Client: A tyrosine on one of the target's helices lies against several side chains of my nanobody. The target is a YafQ family toxin from a Bifidobacterium type II toxin-antitoxin system.

Its sequence: MYELSFSKEFLRDAKKLKKKHYDMGKLYEVFHVLERGDAETLRRKYRDHQLKGDLKAYRELHVEADWLLIYRVEENILLITLMRTGSHDQLLR

My starting nanobody: QVQLQESGGGLVQPGGSLRLSCAASGSDISKYSVGWYRQPPGKQREWVATIYREGFIAYADSVKGRFAISRDNAKNTVYLQMNDLKPEDTAVYYCNARLRREDSWGQGTQVTVSS

Here is the predicted structure of the unmutated complex.
Amino acid sequence: MYELSFSKEFLRDAKKLKKKHYDMGKLYEVFHVLERGDAETLRRKYRDHQLKGDLKAYRELHVEADWLLIYRVEENILLITLMRTGSHDQLLR
Amino acid sequence: QVQLQESGGGLVQPGGSLRLSCAASGSDISKYSVGWYRQPPGKQREWVATIYREGFIAYADSVKGRFAISRDNAKNTVYLQMNDLKPEDTAVYYCNARLRREDSWGQGTQVTVSS
């Protein structure tokens, strides 16, 4: 199973979503899928994919249609770092 | 290796409260993400709440607003405060500590909510 770690930026993003009354339970479900390393569920349900270009060290999934989660995997130490979360427009800024 | 011991379970009436403790030894609990899980009679173990190493806290929808997870680093202990208990909360409650490849479980404590 993977350990989750949280960037300072992710913690700020999550606080903003909570204040906007997002259904945080949906995000917590994703945490468990990441922790299990369930690649099939990530691909099928959350449309998980590697980002391209300068961001290819990162992966992106969809908690919901316009609710993104950006993360990095360090497979050799079984560590997933959650980097950012929020709407597409918020994360493009 | 961290070792975990749950305590604080028991028999309680609906609407009552209990505080579960997960006492750690052999390592500093603050290095770990610590979760509470429960196994109701005849059912699969299910997630209840997690306090992550960075202090982020997550709850299952079924316990949100009724349960509170906390950590006391000085006592090397994680707590689960359970309020407004319901018969469906009846289960063996387990704590789990995770760090990298380390995945440690306690032996469990029984919580029974009955009239």
């Amino acid at each position: 199973m993977y350990e989750l770690s949280f960037s300072k930026e992710f913690l700020r993003d999550a606080k903003k979503l909570k204040k906007k009354h997002y259904d945080m339970g949906k995000l917590y479900e994703v945490f468990h899928v990441l922790e299990r390393g369930d690649a099939e569920t990530l691909r099928r349900k959350y449309r998980d994919h590697q980002l391209k270009g300068d961001l290819k060290a990162y992966r992106e999934l969809h908690v919901e249609a316009d609710w993104l989660l950006i993360y990095r995997v360090e497979e050799n130490i079984l560590l997933i770092t959650l980097m950012r979360t929020g709407s597409h427009d918020q994360l493009l800024r | 290796q961290v070792q975990l011991q749950e305590s604080g379970g028991g028999l309680v009436q609906p609407g009552g409260s209990l505080r579960l403790s997960c006492a750690a030894s052999g390592s500093d609990i603050s290095k770990y993400s610590v979760g509470w899980y429960r196994q109701p009679p005849g059912k699969q173990r299910e997630w209840v709440a997690t306090i992550y190493r960075e202090g982020f806290i997550a709850y299952a929808d079924s316990v949100k607003g009724r349960f509170a997870i906390s950590r006391d680093n000085a006592k090397n202990t994680v707590y689960l405060q359970m309020n407004d208990l319901k018969p469906e909360d009846t289960a063996v409650y387990y704590c789990n500590a995770r760090l990298r490849r380390e995945d440690s479980w306690g032996q469990g404590t029984q919580v029974t909510v009955s009239s």

What surrounds that tyrosine?

Consultant: That is target Y28, numbering each chain sequentially rather than by an antibody scheme. Binder W47 in the framework and F56 and A58 in CDR2 rest against it. Nearby, binder Y52 and F56 cover a hydrophobic patch of target L4, F6, L11 and F31. All structures and binding effects here are computed, not measured, and may be mistaken.

Client: How does the binder with R53->Y/A58->L compare with the start?

Consultant: It probably falls far short, so the start remains the reference, our best design so far. In CDR2, R53 forms a salt bridge with target E3, which tyrosine cannot, and leucine adds bulk beside target Y28. This candidate has no reliable placement, so its contacts are unknown.

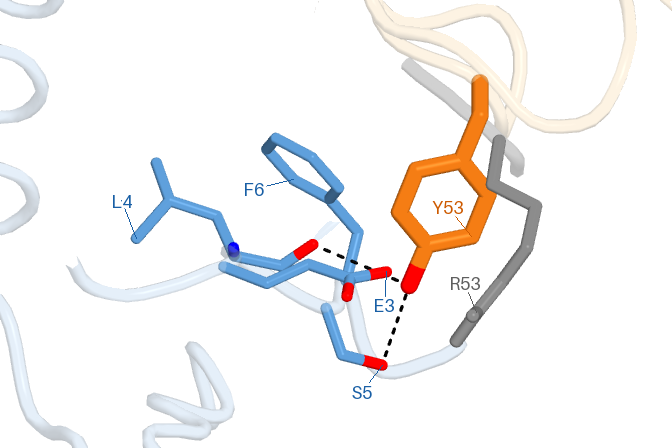
R53->Y near target E3, L4 and F6, with the old side chain gray, the new one orange and target residues blue. The close-ups each come from a single predicted structure, whose polar contacts are dashed; only those that persist from model to model count as bonds in the text.

Client: Would you expect A58->W/R100->Q to loosen the hold?

Consultant: Yes, greatly, by prediction. Tryptophan may be too large for alanine's place against target Y28, while R100 in CDR3 bonds to target E3 through its backbone, which glutamine could also do. Without a dependable model, crowding is only an inference.

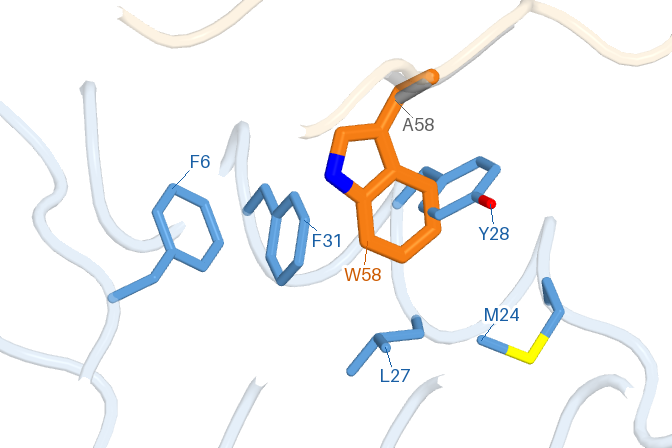
A58->W overlaid on the reference pose, near target L27, Y28 and F31.

Client: What's the verdict on R53->H/A58->S?

Consultant: Unfavorable: weaker predicted binding. Serine stays against target Y28 and hydrogen-bonds to its backbone, but histidine drops the bridge to target E3, and binder E54 loses its hydrogen bonds to target S5 and F6. Gains elsewhere, including a bridge from binder K64 to target E29, apparently don't compensate.

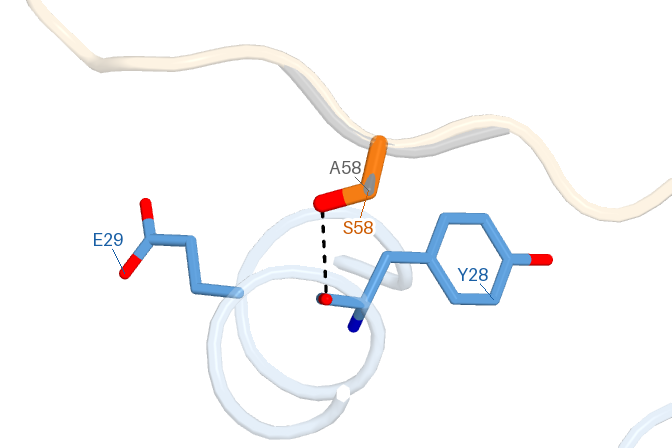
A58->S beside target Y28 and E29, with the old binder overlaid on the new pose.

Client: After Y59->R/R98->E/L99->F, how well does it bind?

Consultant: Probably far less well. Binder Y59 and L99 only graze the target, while R98 in CDR3 lies against target M1. Glutamate there might be repelled by target E3 and E35, but no trustworthy arrangement emerges to check this.

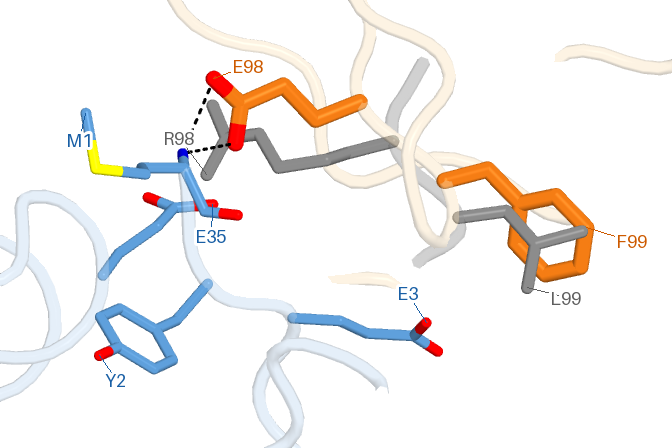
R98->E/L99->F near target M1, E3 and E35.

Client: For Y52->W/R100->N/D103->T, which way does binding move?

Consultant: Upward in the prediction, making this the reference. Tryptophan keeps the contact with target F31 and the hydrogen bond to target E35, and also lies against that glutamate. A broad ring with a donor may suit this partly polar edge. N100 only brushes target E3, and T103 has no lasting contact. Binder K64 and R101 gain bonds to target E29 and I77, while binder R53 loses its bridge. No single mutation can take the credit.

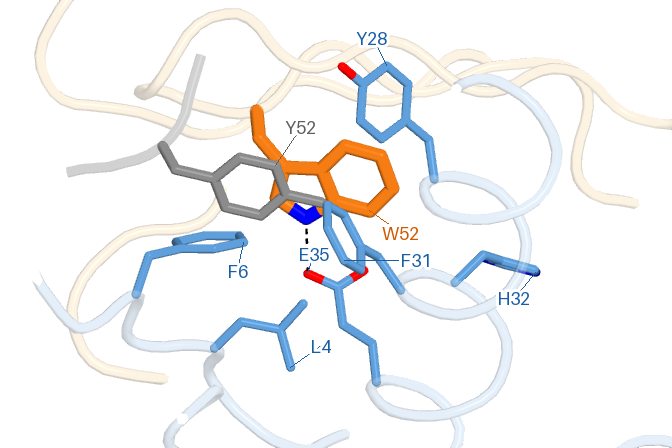
Y52->W among target F31, H32 and E35.

Client: With E54->R/I57->L/R98->Y, is binding tightened or loosened?

Consultant: Much loosened, by the look of the prediction, with no settled placement. In the reference, E54 touches target F6, I57 skims target Y28, and R98 now bridges to target E35. Losing that charge pair is one plausible cost.

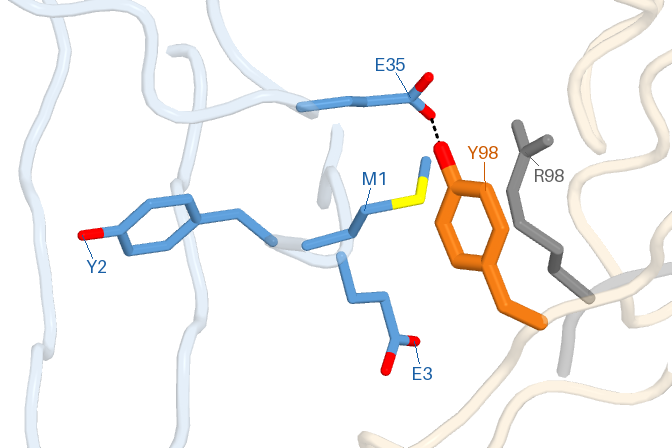
R98->Y near target M1 and E35.

Client: How does Y59->T/N100->I/R101->S measure up?

Consultant: It probably underperforms the reference badly. Of these binder residues, only R101 in CDR3 engages appreciably, touching target I77 and bonding to its backbone. The candidate cannot be placed with confidence, and the old contacts don't establish a cause.

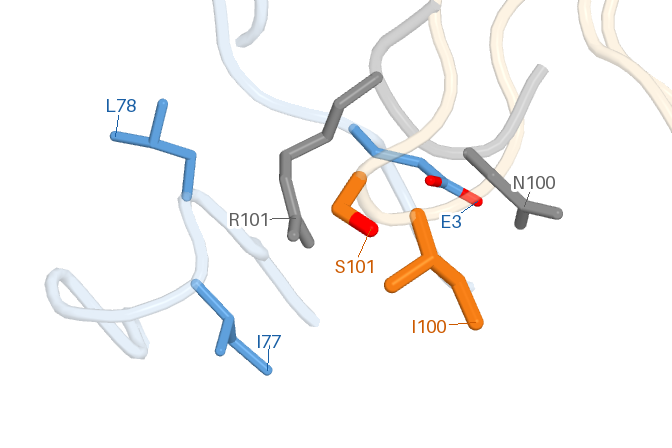
N100->I/R101->S near target E3, I77 and L78.

Client: Would F56->L/R98->F/N100->Q weaken the hold?

Consultant: Yes, the computed hold is far weaker, and the geometry uncertain. Binder F56 nestles among target F6, L11, Y28 and F31, a largely aromatic pocket that leucine may fill poorly. Phenylalanine at 98 also cannot pair with the charge of target E35.

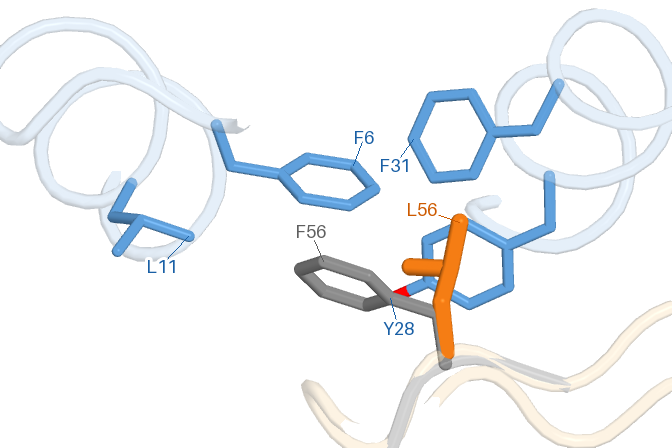
F56->L overlaid on the reference pose, among target F6, L11, Y28 and F31.

Client: What's your verdict on W52->Y/I57->A/N100->R?

Consultant: Unfavorable: binding is expected to weaken. The restored tyrosine touches target L4, F6 and F31 and bonds to target E35, and R100 regains its backbone bond to target E3. A57 skims target Y28 as isoleucine does, while binder R101 leaves target I77. These contacts don't clearly explain the decline.

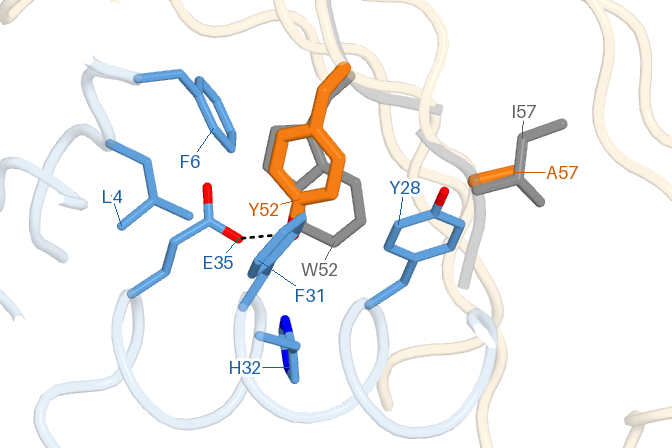
W52->Y/I57->A near target F6, Y28, F31 and E35.

Client: How well does it bind after W52->R/F56->W?

Consultant: Less well, the prediction suggests. Arginine bridges to target E35 but gives up target F31. W56 hydrogen-bonds to target Y28 but no longer reaches target L11. The new polar bonds may be poor compensation for hydrophobic fit.

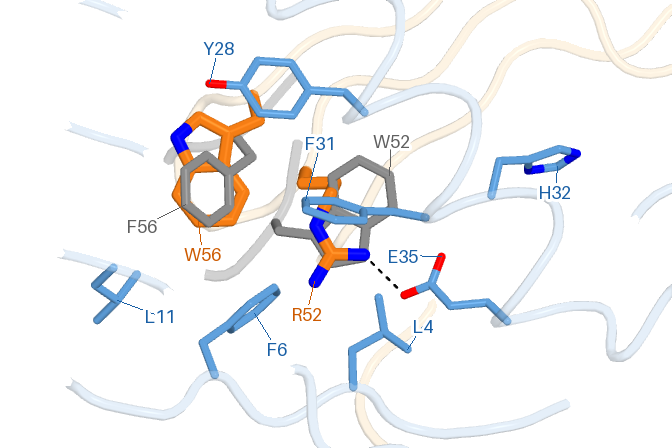
W52->R/F56->W near target L11, Y28, F31 and E35.

Client: Which direction does W52->R/F56->G/R101->I take binding?

Consultant: Steeply downward, as modelled, with no credible placement. Both binder rings over the patch around target F31 disappear, along with the arginine touching target I77. Glycine presumably leaves the phenylalanine's pocket empty.

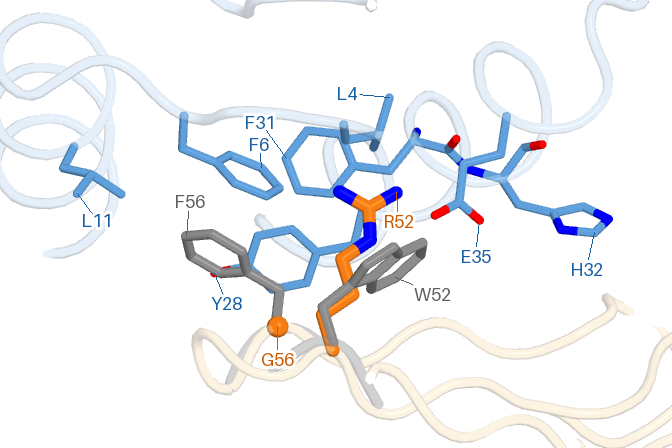
W52->R/F56->G overlaid on the reference pose, near target F6, Y28, F31 and E35.

Client: Does A58->L/R101->G/E102->R tighten or loosen binding?

Consultant: It loosens predicted binding considerably. Leucine extends beyond target Y28 to E29 and H32, and binder K64 loses its bridge to target E29, so the added bulk may disturb the fit along the helix. G101 trades target I77 for a backbone bond to target E3. Position 102 stays unengaged.

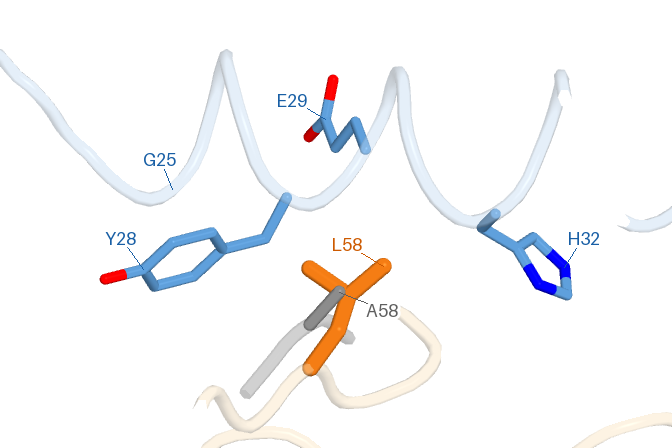
A58->L beside target Y28, E29 and H32.

Client: How does W52->N/F56->Y/Y59->R compare with the reference?

Consultant: It probably does far worse, and its contacts are unresolved. Asparagine offers much less surface than tryptophan to target F31, and tyrosine may push a hydroxyl into the greasy pocket. Binder Y59 has no stable contact to lose.

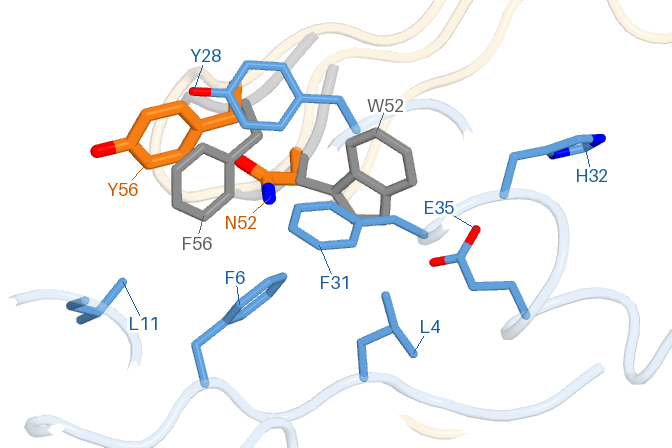
W52->N/F56->Y overlaid on the reference pose, near target F6, L11, F31 and E35.

Client: Would you expect I57->P/E102->R to loosen the hold?

Consultant: No, it is predicted to tighten, and this candidate becomes the reference. Proline settles against target Y28, which isoleucine only grazes, and binder W52 gains target L4. Proline may steady CDR2 in a useful shape. R102 makes no persistent contact, though its charge could contribute.

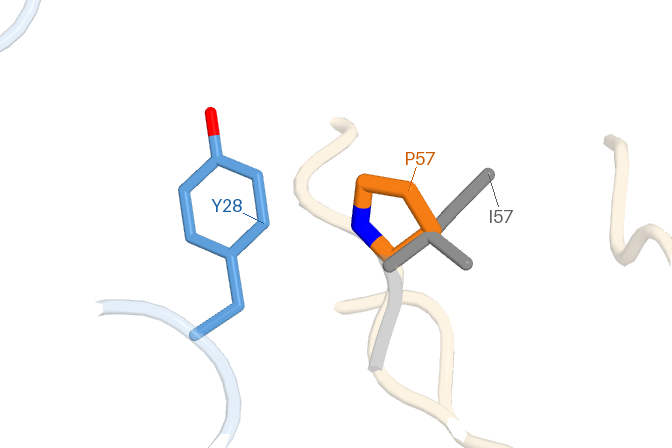
I57->P beside target Y28.

Client: What's the binding verdict on P57->R/A58->S/R101->S?

Consultant: Very unfavorable: much weaker predicted binding, with no reliable pose. Binder P57 and A58 both lean on target Y28, and polar replacements may suit its ring less well. R101, touching target E3, I77 and L78, changes too, so the cause stays open.

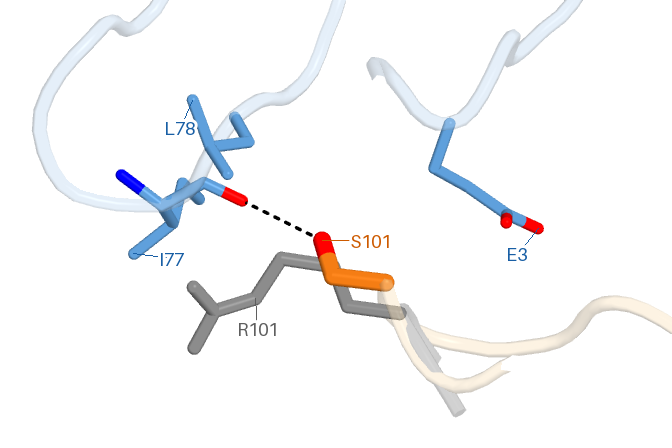
R101->S near target E3, I77 and L78.

Client: After D28->P/S33->V/R101->G, how well does it bind?

Consultant: Better than before, by prediction, so it becomes the reference. The contacts don't explain why. Binder positions 28 and 33 in CDR1 have no steady contact before or after, glycine gives up target I77 and L78, and the backbone bonds to target E3 go. Loop shape may matter. Since R101->G and E102->R each appear in an improved candidate, A58->L is the likelier liability in their earlier combination.

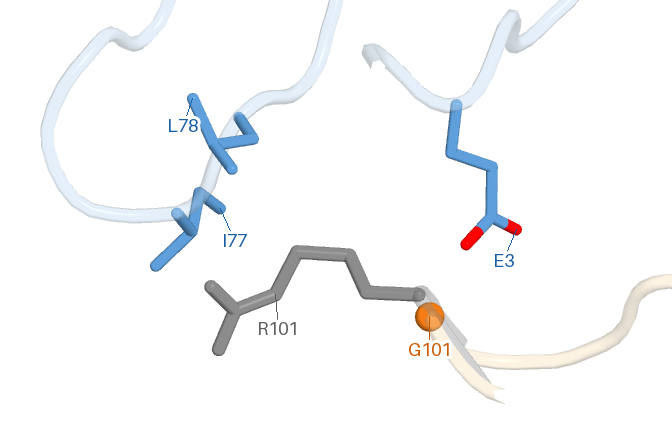
R101->G near target E3, I77 and L78.

Client: For F56->L/P57->T/Y59->G, which way does binding go?

Consultant: Sharply downward in the prediction, without a convincing placement. The pocket-filling ring and the proline against target Y28 both go. Binder Y59 only brushes target E29, but glycine there might make CDR2 too flexible.

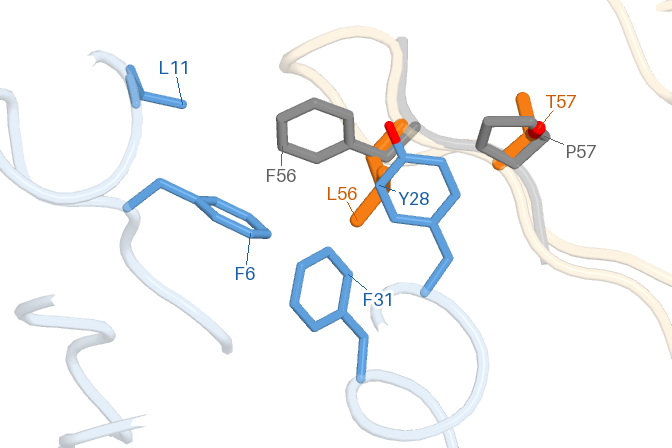
F56->L/P57->T overlaid on the reference pose, among target F6, L11, Y28 and F31.

Client: With W52->K/R98->K, is binding tightened or loosened?

Consultant: Greatly loosened, as computed, and the new contacts are uncertain. In the reference, W52 spans target L4, F6, F31, H32 and E35, while R98 touches target M1 and bridges to E35. Lysines could pair with that glutamate, but probably cannot replace the broad ring.

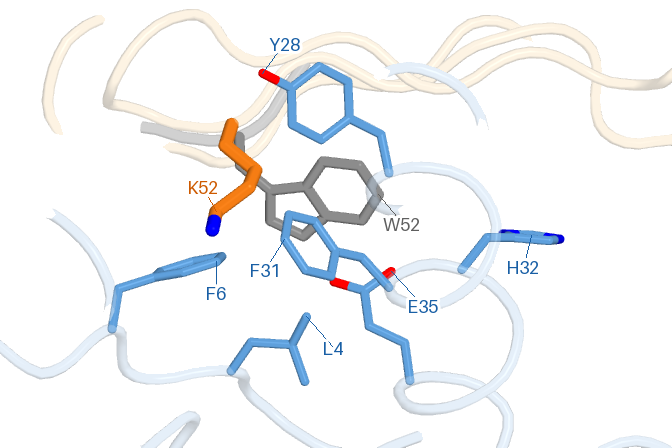
W52->K overlaid on the reference pose, near target L4, F6, F31, H32 and E35.

Client: Which design comes out best overall?

Consultant: The one carrying D28->P/S33->V/Y52->W/I57->P/R100->N/R101->G/E102->R/D103->T. Its interface is modelled confidently, and it is predicted to bind far better than the start.

Its sequence: QVQLQESGGGLVQPGGSLRLSCAASGSPISKYVVGWYRQPPGKQREWVATIWREGFPAYADSVKGRFAISRDNAKNTVYLQMNDLKPEDTAVYYCNARLNGRTSWGQGTQVTVSS

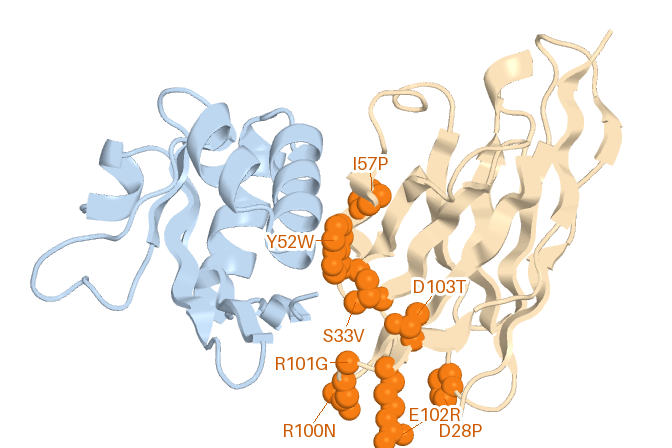
The whole final complex, with the target pale blue, the binder pale orange and side chains that differ from the start as orange spheres.

Client: What does this target want from a binder?

Consultant: The predictions favor an aromatic core in CDR2: F56 in the pocket of target F6, L11, Y28 and F31, and W52 covering the adjoining patch while hydrogen-bonding to target E35. Compact P57 and A58 suit target Y28, and framework W47 rests on target H32. Around the rim, positive binder residues R53, K64 and R98 pair with target E3, E29 and E35, respectively. Contact with target I77 appears dispensable.

They disfavor bulk at binder position 58, non-aromatic residues at 52, and replacing F56 or R98. Every candidate combines mutations, so each of these preferences is an inference.